This site asks a binder to do two things at once. Part of it is greasy and aromatic, with an exposed tryptophan, a tyrosine and a loop that carries a leucine, and it rewards side chains that cover it snugly. Around these lie acids, lysines, an arginine and several asparagines, which penalize a buried charge or polar group left without a partner. The target is ribonuclease inhibitor-like isoform X1 from the grass carp, *Ctenopharyngodon idella*, possibly only one domain of it. The binder is a 90-residue minibinder. All structures and binding outcomes described here are computed predictions, not measurements.

Target sequence: MRLEWCSLTGQCCEIVASVLQSSNSRLIELDMSYNNIWDSGVKLLSDGLMSPNCQLEILRLSGCKVANEGCIYLASALRSNPSHLRELELTCNLLGESGVKMFSDLLNDPNCSLNKLEYVEK

Starting binder sequence: SPSSEESLKAFEKFLAKQKSPKEAILAMIERAKEALEKLEAKGDPADANKIDHLKNMIEFDEKFAAKGPEKLSPSQRRALKWLFDFIGKV

Predicted complex (target, then binder):
């Protein structure tokens, strides 16, 4: 599902989270890049990612105003439900160092499916 | 559409002309600043979100260029491609 540059709001993140939680969810790849989602919208998406019904394997949130708290929400969700998401793209976000470090820990966790993390800051 | 395919070819041609990843990012920053100037001069309130995203991407790319990357990852190429296309529509 590609929702790039759609002027999406935090309310849209609630709707997307409910789609991820649906027992009929078959969504494998979601691209919401270049929308002003903020950390509050990421928190809502993270609720969807924690659902046992979520089958999402690829999440792209480039240019979404994701900062340190958003990284914490995503990392916590992936730790709670580690079996599906393989790829996370966070390019064009001004991320915090502590948030990025939490993803490094997940990449080293053999129980976590995440094996590709992309961001531009080193 | 045909414009999508033409856009990809134009972007790859743009990248191929650059001496390095750093030079590609710097060239993109200059194009983004020109696009920002056009939108700000127009003064259309409907462009507020576009202006905000351009400013954010310029700030990000200035930091990225300063780090002097030796290669562009697939996500970094996608981000530059997105910006290239966005600028072409301004």
């Amino acid at each position: 599902m590609r929702l790039e540059w759609c002027s999406l709001t935090g309310q849209c993140c609630e709707i997307v989270a409910s789609v991820l939680q649906s027992s009929n969810s078959r969504l494998i790849e979601l691209d919401m890049s270049y929308n002003n989602i903020w950390d509050s919208g990421v928190k809502l998406l993270s609720d969807g990612l924690m659902s046992p019904n979520c089958q999402l394997e690829i999440l792209r949130l480039s240019g979404c105003k994701v900062a340190n708290e958003g990284c914490i929400y995503l990392a916590s969700a992936l730790r709670s439900n580690p079996s599906h998401l393989r790829e996370l793209e966070l390019t064009c976000n001004l991320l915090g160092e502590s948030g990025v470090k939490m993803f490094s820990d997940l990449l080293n966790d053999p129980n976590c499916s995440l094996n590709k993390l992309e961001y531009v800051e080193k | 559409s045909p414009s999508s395919e033409e856009s990809l070819k134009a972007f790859e041609k743009f990248l191929a002309k650059q001496k390095s990843p750093k030079e590609a990012i710097l060239a993109m920053i200059e194009r983004a600043k020109e696009a920002l100037e056009k939108l700000e001069a127009k003064g259309d309130p409907a462009d507020a979100n576009k202006i905000d995203h351009l400013k954010n991407m310029i700030e990000f790319d200035e930091k990225f260029a300063a780090k002097g990357p030796e290669k562009l990852s697939p996500s970094q190429r996608r981000a530059l491609k997105w910006l290239f296309d966005f600028i072409g529509k301004v």

The starting binder is modelled as meeting the target with helices 3 and 4. On helix 3, Lys50 and His53 lie against target Trp5, and His53 also reaches target Tyr34 and Asn36. Asp52 forms a salt bridge with target Lys65. Further along, Phe60 covers target Thr91, Cys92, Asn93, Leu94 and Val120, and Phe64 adds to the cover on Val120. On helix 4, Arg78 pairs with target Glu89, while Trp82 and Phe86 rest on target Trp5. This binder is the first reference; each trial edits the reference of the moment.

Trial 1 combines glutamate 59 to isoleucine with proline 74 to alanine. Glu59, on helix 3, lies against target Leu94; Pro74, at the start of helix 4, has no steady target contact. The double variant's predicted binding underperforms the reference, which stays in place. The new side chains have no reliable modelled position, and the old contacts don't explain the loss: isoleucine is greasy, as is Leu94.

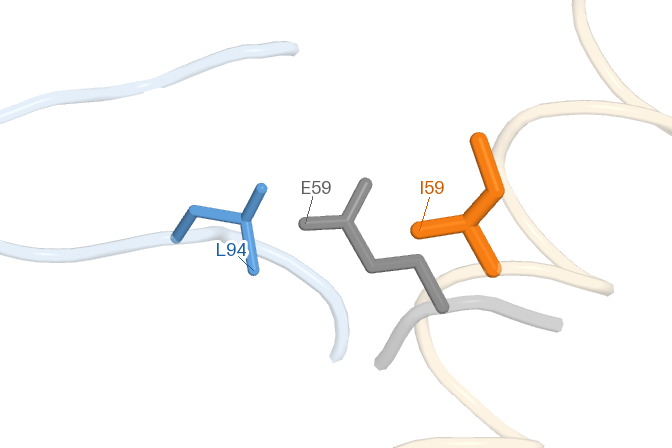
Glutamate 59 to isoleucine near target Leu94, with the old side chain in gray, the new one in orange and the target in blue. Throughout, dashed lines are the polar contacts of just the one model drawn; the description keeps to bonds found in a majority of the models.

Trial 2 pairs aspartate 52 to glutamate with methionine 57 to isoleucine, both on helix 3. Asp52 holds the salt bridge with target Lys65, and Met57 sits against target Tyr34. It seems that this pair, placed in the reference, is unfavorable to predicted binding, so the reference is kept. No dependable contacts can be read for either new residue. Glutamate keeps the negative charge, so charge alone doesn't account for the result.

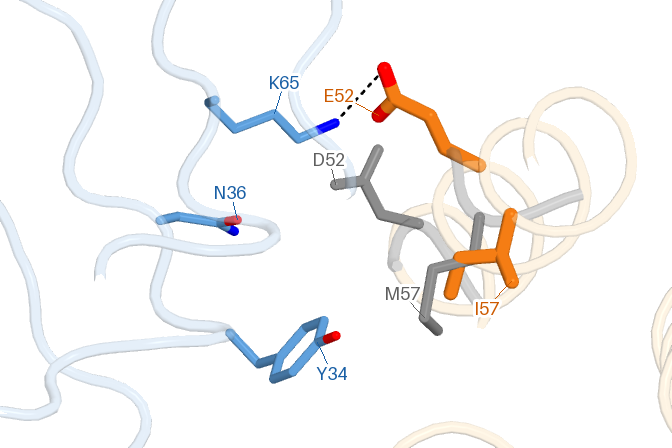
Aspartate 52 to glutamate and methionine 57 to isoleucine, with target Tyr34, Asn36 and Lys65.

Trial 3 makes two edits on helix 3, asparagine 56 to tryptophan and phenylalanine 60 to valine. Asn56 only grazes target Lys65 and Leu94, whereas Phe60 spans Thr91 through Leu94 and Val120. Together the edits unfavorably shift predicted binding to the target, and the reference doesn't change. The model leaves the new contacts unsettled. One likely factor is that valine is smaller than phenylalanine and covers less of the loop.

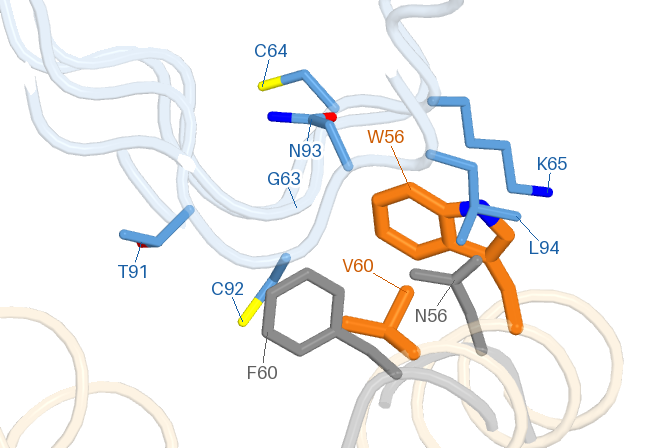
Asparagine 56 to tryptophan and phenylalanine 60 to valine beside target Lys65, Thr91, Cys92 and Leu94.

Trial 4 joins aspartate 52 to proline with phenylalanine 60 to isoleucine. The first edit replaces the partner of target Lys65; the second replaces the ring over the 91–94 loop and Val120. Predicted outcome: loss of affinity, and the reference is retained. The variant's placement is too uncertain to list contacts. Proline has no charge to offer Lys65 and fits poorly inside a helix, which probably contributes.

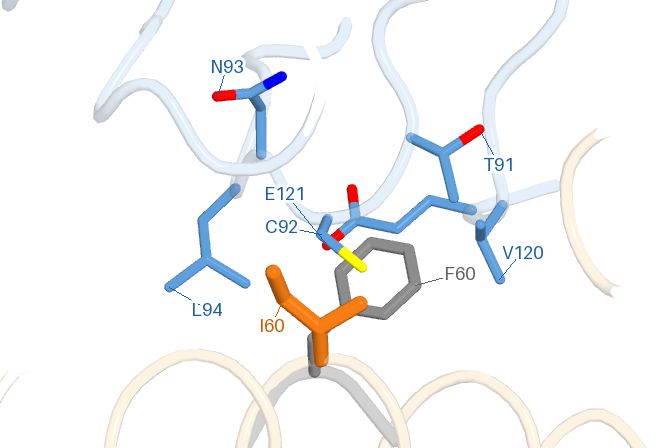
Phenylalanine 60 to isoleucine, laid onto the earlier design's pose, with target Thr91, Cys92, Leu94 and Val120.

Trial 5 brings together glutamate 59 to alanine and phenylalanine 60 to histidine. Glu59 touches target Leu94, and Phe60 covers the neighboring loop and Val120. Honestly, the double mutant looks like a large step backward in predicted binding, and the reference carries on. Its interface can't be modelled with confidence. Histidine is more polar than phenylalanine, which may suit this greasy contact less well, though the alanine could share the blame.

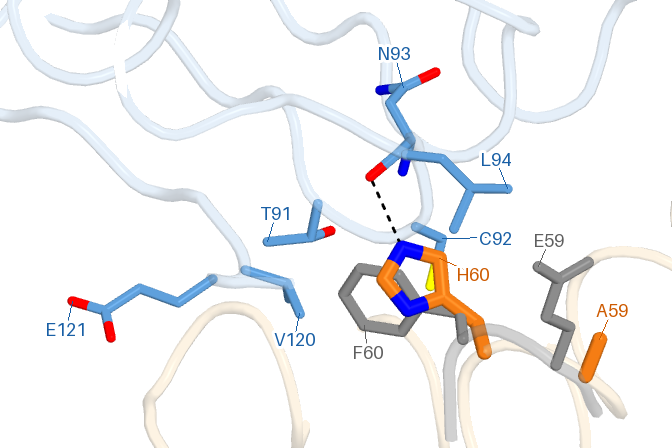
Glutamate 59 to alanine and phenylalanine 60 to histidine, with target Thr91, Cys92, Leu94 and Val120.

Trial 6 couples phenylalanine 64 to valine, on helix 3, with proline 74 to tyrosine, on helix 4. Phe64 lies on target Val120; Pro74 still has no regular partner. The variant is predicted to underperform the reference by a wide margin, so nothing is carried forward. Neither new side chain settles into a credible position. Valine offers less surface to Val120 than phenylalanine does, a possible part of the loss.

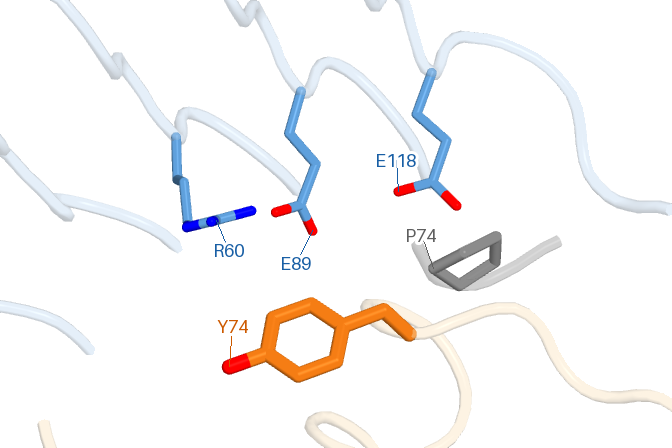
Proline 74 to tyrosine near target Arg60, Glu89 and Glu118.

Trial 7 teams methionine 57 to histidine with tryptophan 82 to phenylalanine. Met57 rests on target Tyr34, and Trp82, on helix 4, covers both Trp5 and Tyr34. It seems that the pair is favorable to predicted binding, and the double variant becomes the reference. His57 now meets target Cys92, while Phe82 keeps both aromatic neighbors. His53 loses its hydrogen bond to Asn36. Phenylalanine probably works here because it is smaller but still aromatic; the share due to each edit is unknown.

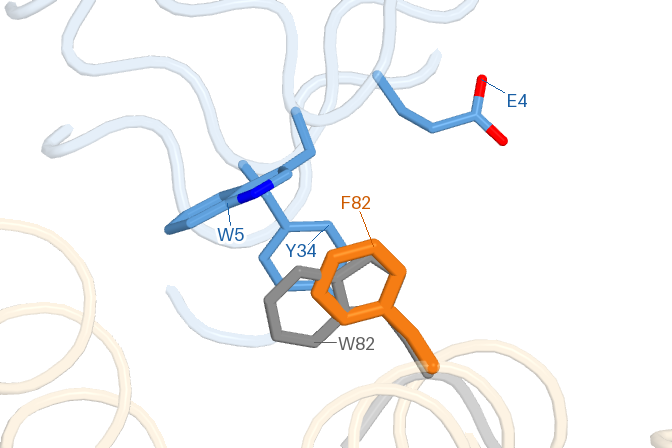
Tryptophan 82 to phenylalanine beside target Trp5 and Tyr34.

Trial 8 sets histidine 53 to glutamine alongside glutamine 76 to phenylalanine. His53 lies against target Trp5 and Tyr34; Gln76, on helix 4, just brushes Val120. Together they shift predicted binding strongly in the unfavorable direction, and the reference holds. The new contacts can't be trusted. Glutamine has no aromatic ring to set against Trp5 and Tyr34, which may matter, but the phenylalanine is not cleared.

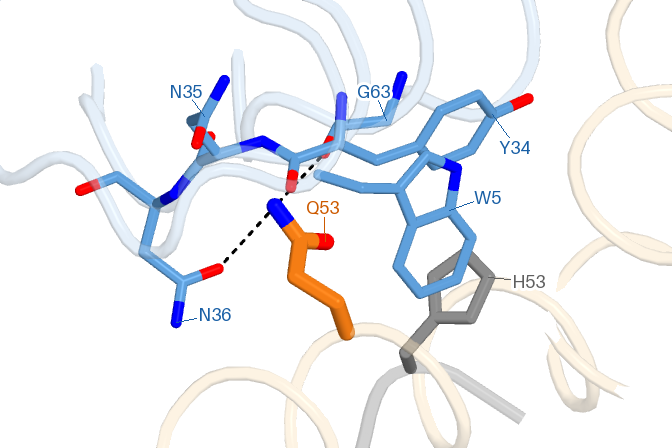
Histidine 53 to glutamine with target Trp5, Tyr34 and Asn36.

Trial 9 is a single edit, phenylalanine 64 to glutamine, at the helix 3 position facing target Val120. Predicted outcome: loss of affinity, plain in size, and the reference remains. Gln64 still touches Val120, and His53 and His57 gain contacts with Asn36 and Tyr34. Against that, Asn56 loses its hydrogen bond to the backbone of Cys92, Glu59 leaves Leu94 and Lys67 leaves Glu121. A polar side chain against valine is the likely weakness.

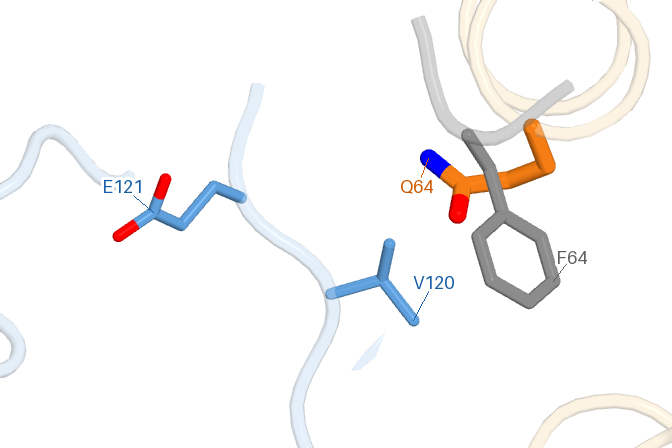
Phenylalanine 64 to glutamine near target Val120 and Glu121.

Trial 10 changes both helix 3 phenylalanines, with phenylalanine 60 to glycine and phenylalanine 64 to methionine. In the reference, Phe60 covers target Thr91, Cys92, Leu94 and Val120, and Phe64 also lies on Val120. Honestly, the mutant looks like a large step backward in predicted binding, and it is set aside. It has no well-defined modelled interface. Glycine has no side chain to cover the loop, which likely hurts, whatever methionine adds.

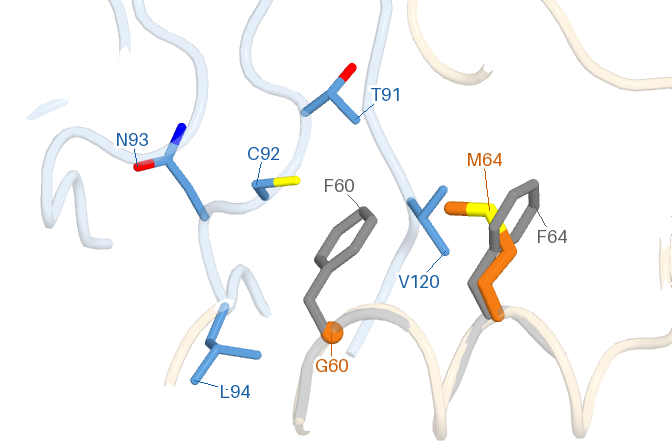
Phenylalanine 60 to glycine and phenylalanine 64 to methionine, laid onto the earlier design's pose, with target Thr91, Cys92, Leu94 and Val120.

Trial 11 introduces histidine 53 to arginine and phenylalanine 82 to lysine. Both old residues, one on each helix, lie against target Trp5 and Tyr34. The variant's predicted binding falls far short of the reference, which is unchanged. No firm contacts emerge for the replacements. The edits swap two aromatic rings for flexible, positively charged chains, a plausible cause of the loss.

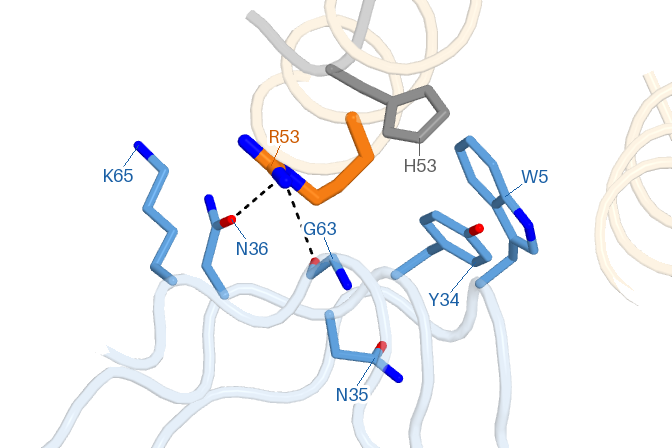
Histidine 53 to arginine with target Trp5, Tyr34, Asn36 and Lys65.

Trial 12 matches phenylalanine 60 to glutamate with phenylalanine 82 to leucine. Phe60 covers the 91–94 loop and Val120, while Phe82 sits on target Trp5 and Tyr34. It seems that the combination is strongly unfavorable to predicted binding, and the reference persists. The replacements' positions are unclear. A negative charge amid the greasy contacts of Phe60 is a likely problem, but leucine's part can't be separated.

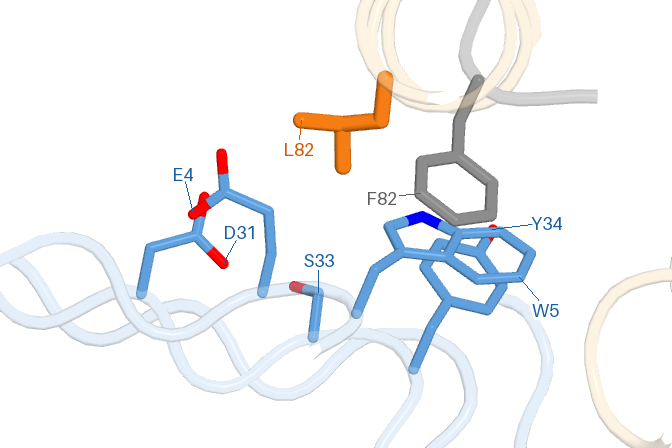
Phenylalanine 82 to leucine beside target Trp5 and Tyr34.

Trial 13 edits helix 4 twice, with glutamine 76 to methionine and lysine 89 to glutamine. Gln76 only skims target Val120, and Lys89 has no steady contact. The pair favorably shifts predicted binding, and this variant is the new reference. Met76 merely grazes Thr91, and Gln89 remains without a partner. His53 regains its hydrogen bond to Asn36 and His57 adds contact with Tyr34, but the edited residues' own contacts don't explain the gain.

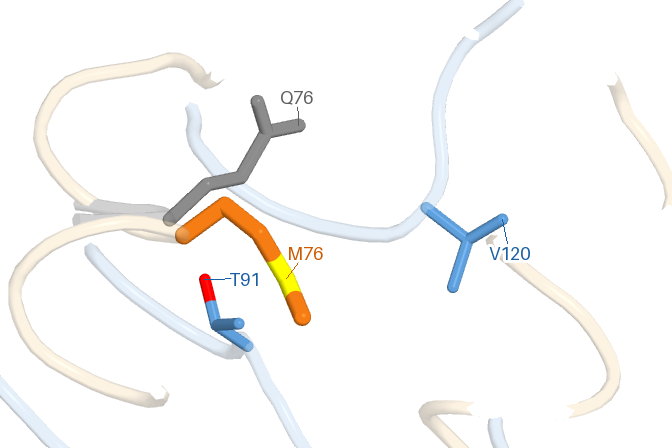
Glutamine 76 to methionine near target Thr91 and Val120.

Trial 14 tests histidine 57 to glutamine with phenylalanine 82 to leucine. His57 touches target Tyr34 and Cys92; Phe82 covers Trp5 and Tyr34. Predicted outcome: a large loss of affinity, with the reference left as it is. The model gives no sound view of the new contacts. Both edits remove an aromatic ring near Tyr34, which may be the common weakness.

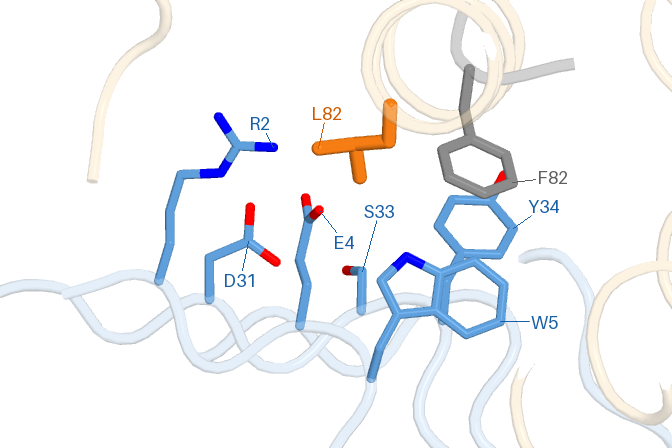
Phenylalanine 82 to leucine with target Trp5, Asp31 and Tyr34.

Trial 15 makes one edit, phenylalanine 86 to leucine, on helix 4, where the old ring rests on target Trp5. Honestly, the mutant looks like an improvement in predicted binding, and it becomes the reference. Leu86 still covers Trp5. Asn49 moves onto Trp5, giving up its hydrogen bond to Asn36, while Asp52 gains one there; His57 leaves Tyr34. A smaller greasy side chain appears sufficient at this spot.

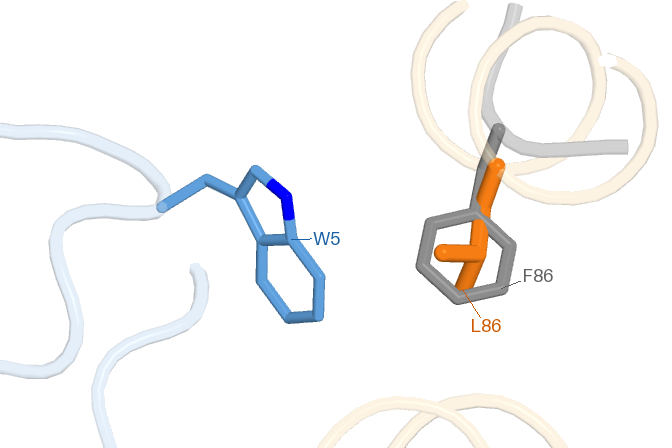
Phenylalanine 86 to leucine against target Trp5.

Trial 16 is asparagine 56 to glutamine alone. On helix 3, Asn56 makes a side-chain hydrogen bond to the backbone of target Cys92. The variant's predicted binding parallels that of the reference, which is kept. Gln56 preserves that bond, adds a hydrogen bond to Lys65 and touches Leu94. Elsewhere, Asn49 regains its bond to Asn36 as Asp52 loses its own. The longer polar chain seems to be tolerated, with no net benefit.

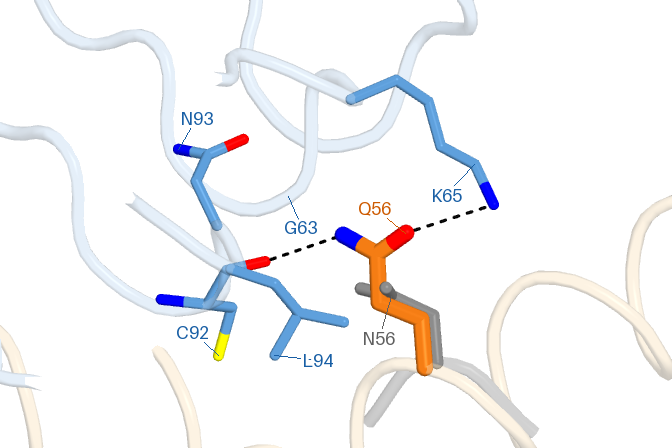
Asparagine 56 to glutamine with target Lys65, Cys92 and Leu94.

Trial 17 combines phenylalanine 60 to valine with phenylalanine 64 to tyrosine. Phe60 covers target Thr91, Cys92, Leu94 and Val120; Phe64 also touches Val120. The double variant is predicted to bind far less well than the reference, so the reference stands. Val60 loses Thr91 but keeps the other three contacts, and Tyr64 stays on Val120. Valine's smaller surface is a likely factor, though tyrosine's added polarity may also count.

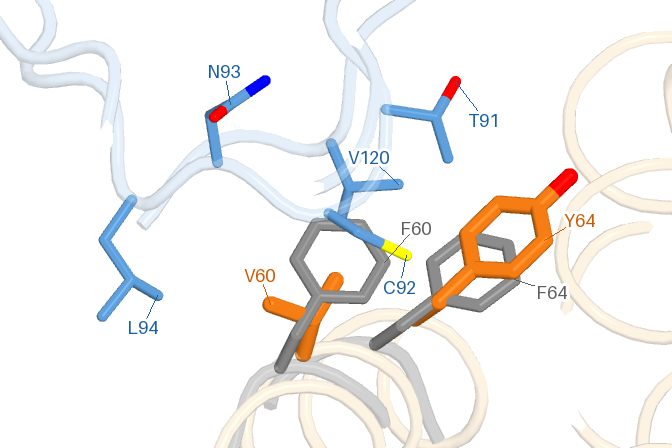
Phenylalanine 60 to valine and phenylalanine 64 to tyrosine with target Thr91, Cys92, Leu94 and Val120.

The overall best is therefore the variant from trial 15. It carries histidine 57, methionine 76, phenylalanine 82, leucine 86 and glutamine 89, and its predicted binding is far better than the starting binder's.

Final binder sequence: SPSSEESLKAFEKFLAKQKSPKEAILAMIERAKEALEKLEAKGDPADANKIDHLKNHIEFDEKFAAKGPEKLSPSMRRALKFLFDLIGQV

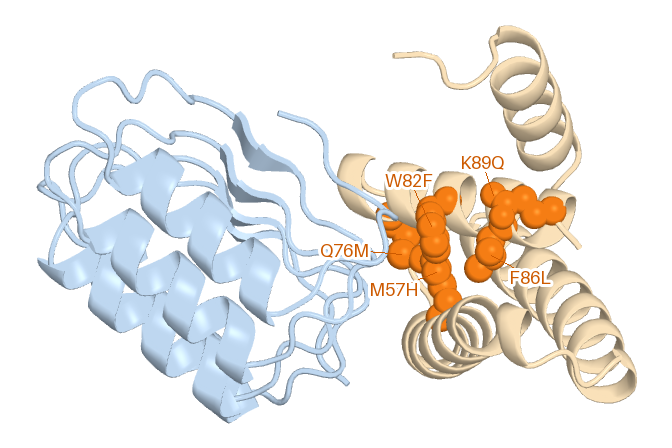
The whole final complex, with the target in pale blue, the binder in pale orange and the side chains that differ from the start as orange spheres.

For this target, the predictions favor a greasy, well-filled core on helix 3. Position 60 favors phenylalanine over the 91–94 loop and Val120: valine, isoleucine, histidine, glycine and glutamate all lose, though always beside a second edit. Position 64 also favors phenylalanine. Glutamine loses there on its own; valine, methionine and tyrosine lose only in pairs.

Around target Trp5 and Tyr34, the predictions favor aromatic side chains at 53 and 82, with phenylalanine at 82, while charged or non-aromatic replacements accompany large losses. Position 86 needs less: leucine alone improves on phenylalanine. Histidine at 57 appears in a winning pair, but its own contribution is unproven.

Polar contacts frame this core. Asp52 faces Lys65, and both replacements tried there lose in pairs. Position 56 accepts asparagine or glutamine. Ser75 and Arg78 address the acidic side through Glu89 and Glu118, but neither is tested by an edit. What to avoid, on this evidence, is shrinking the phenylalanine at 60, placing polar groups against Val120, or putting charge where an aromatic ring covers Trp5 and Tyr34.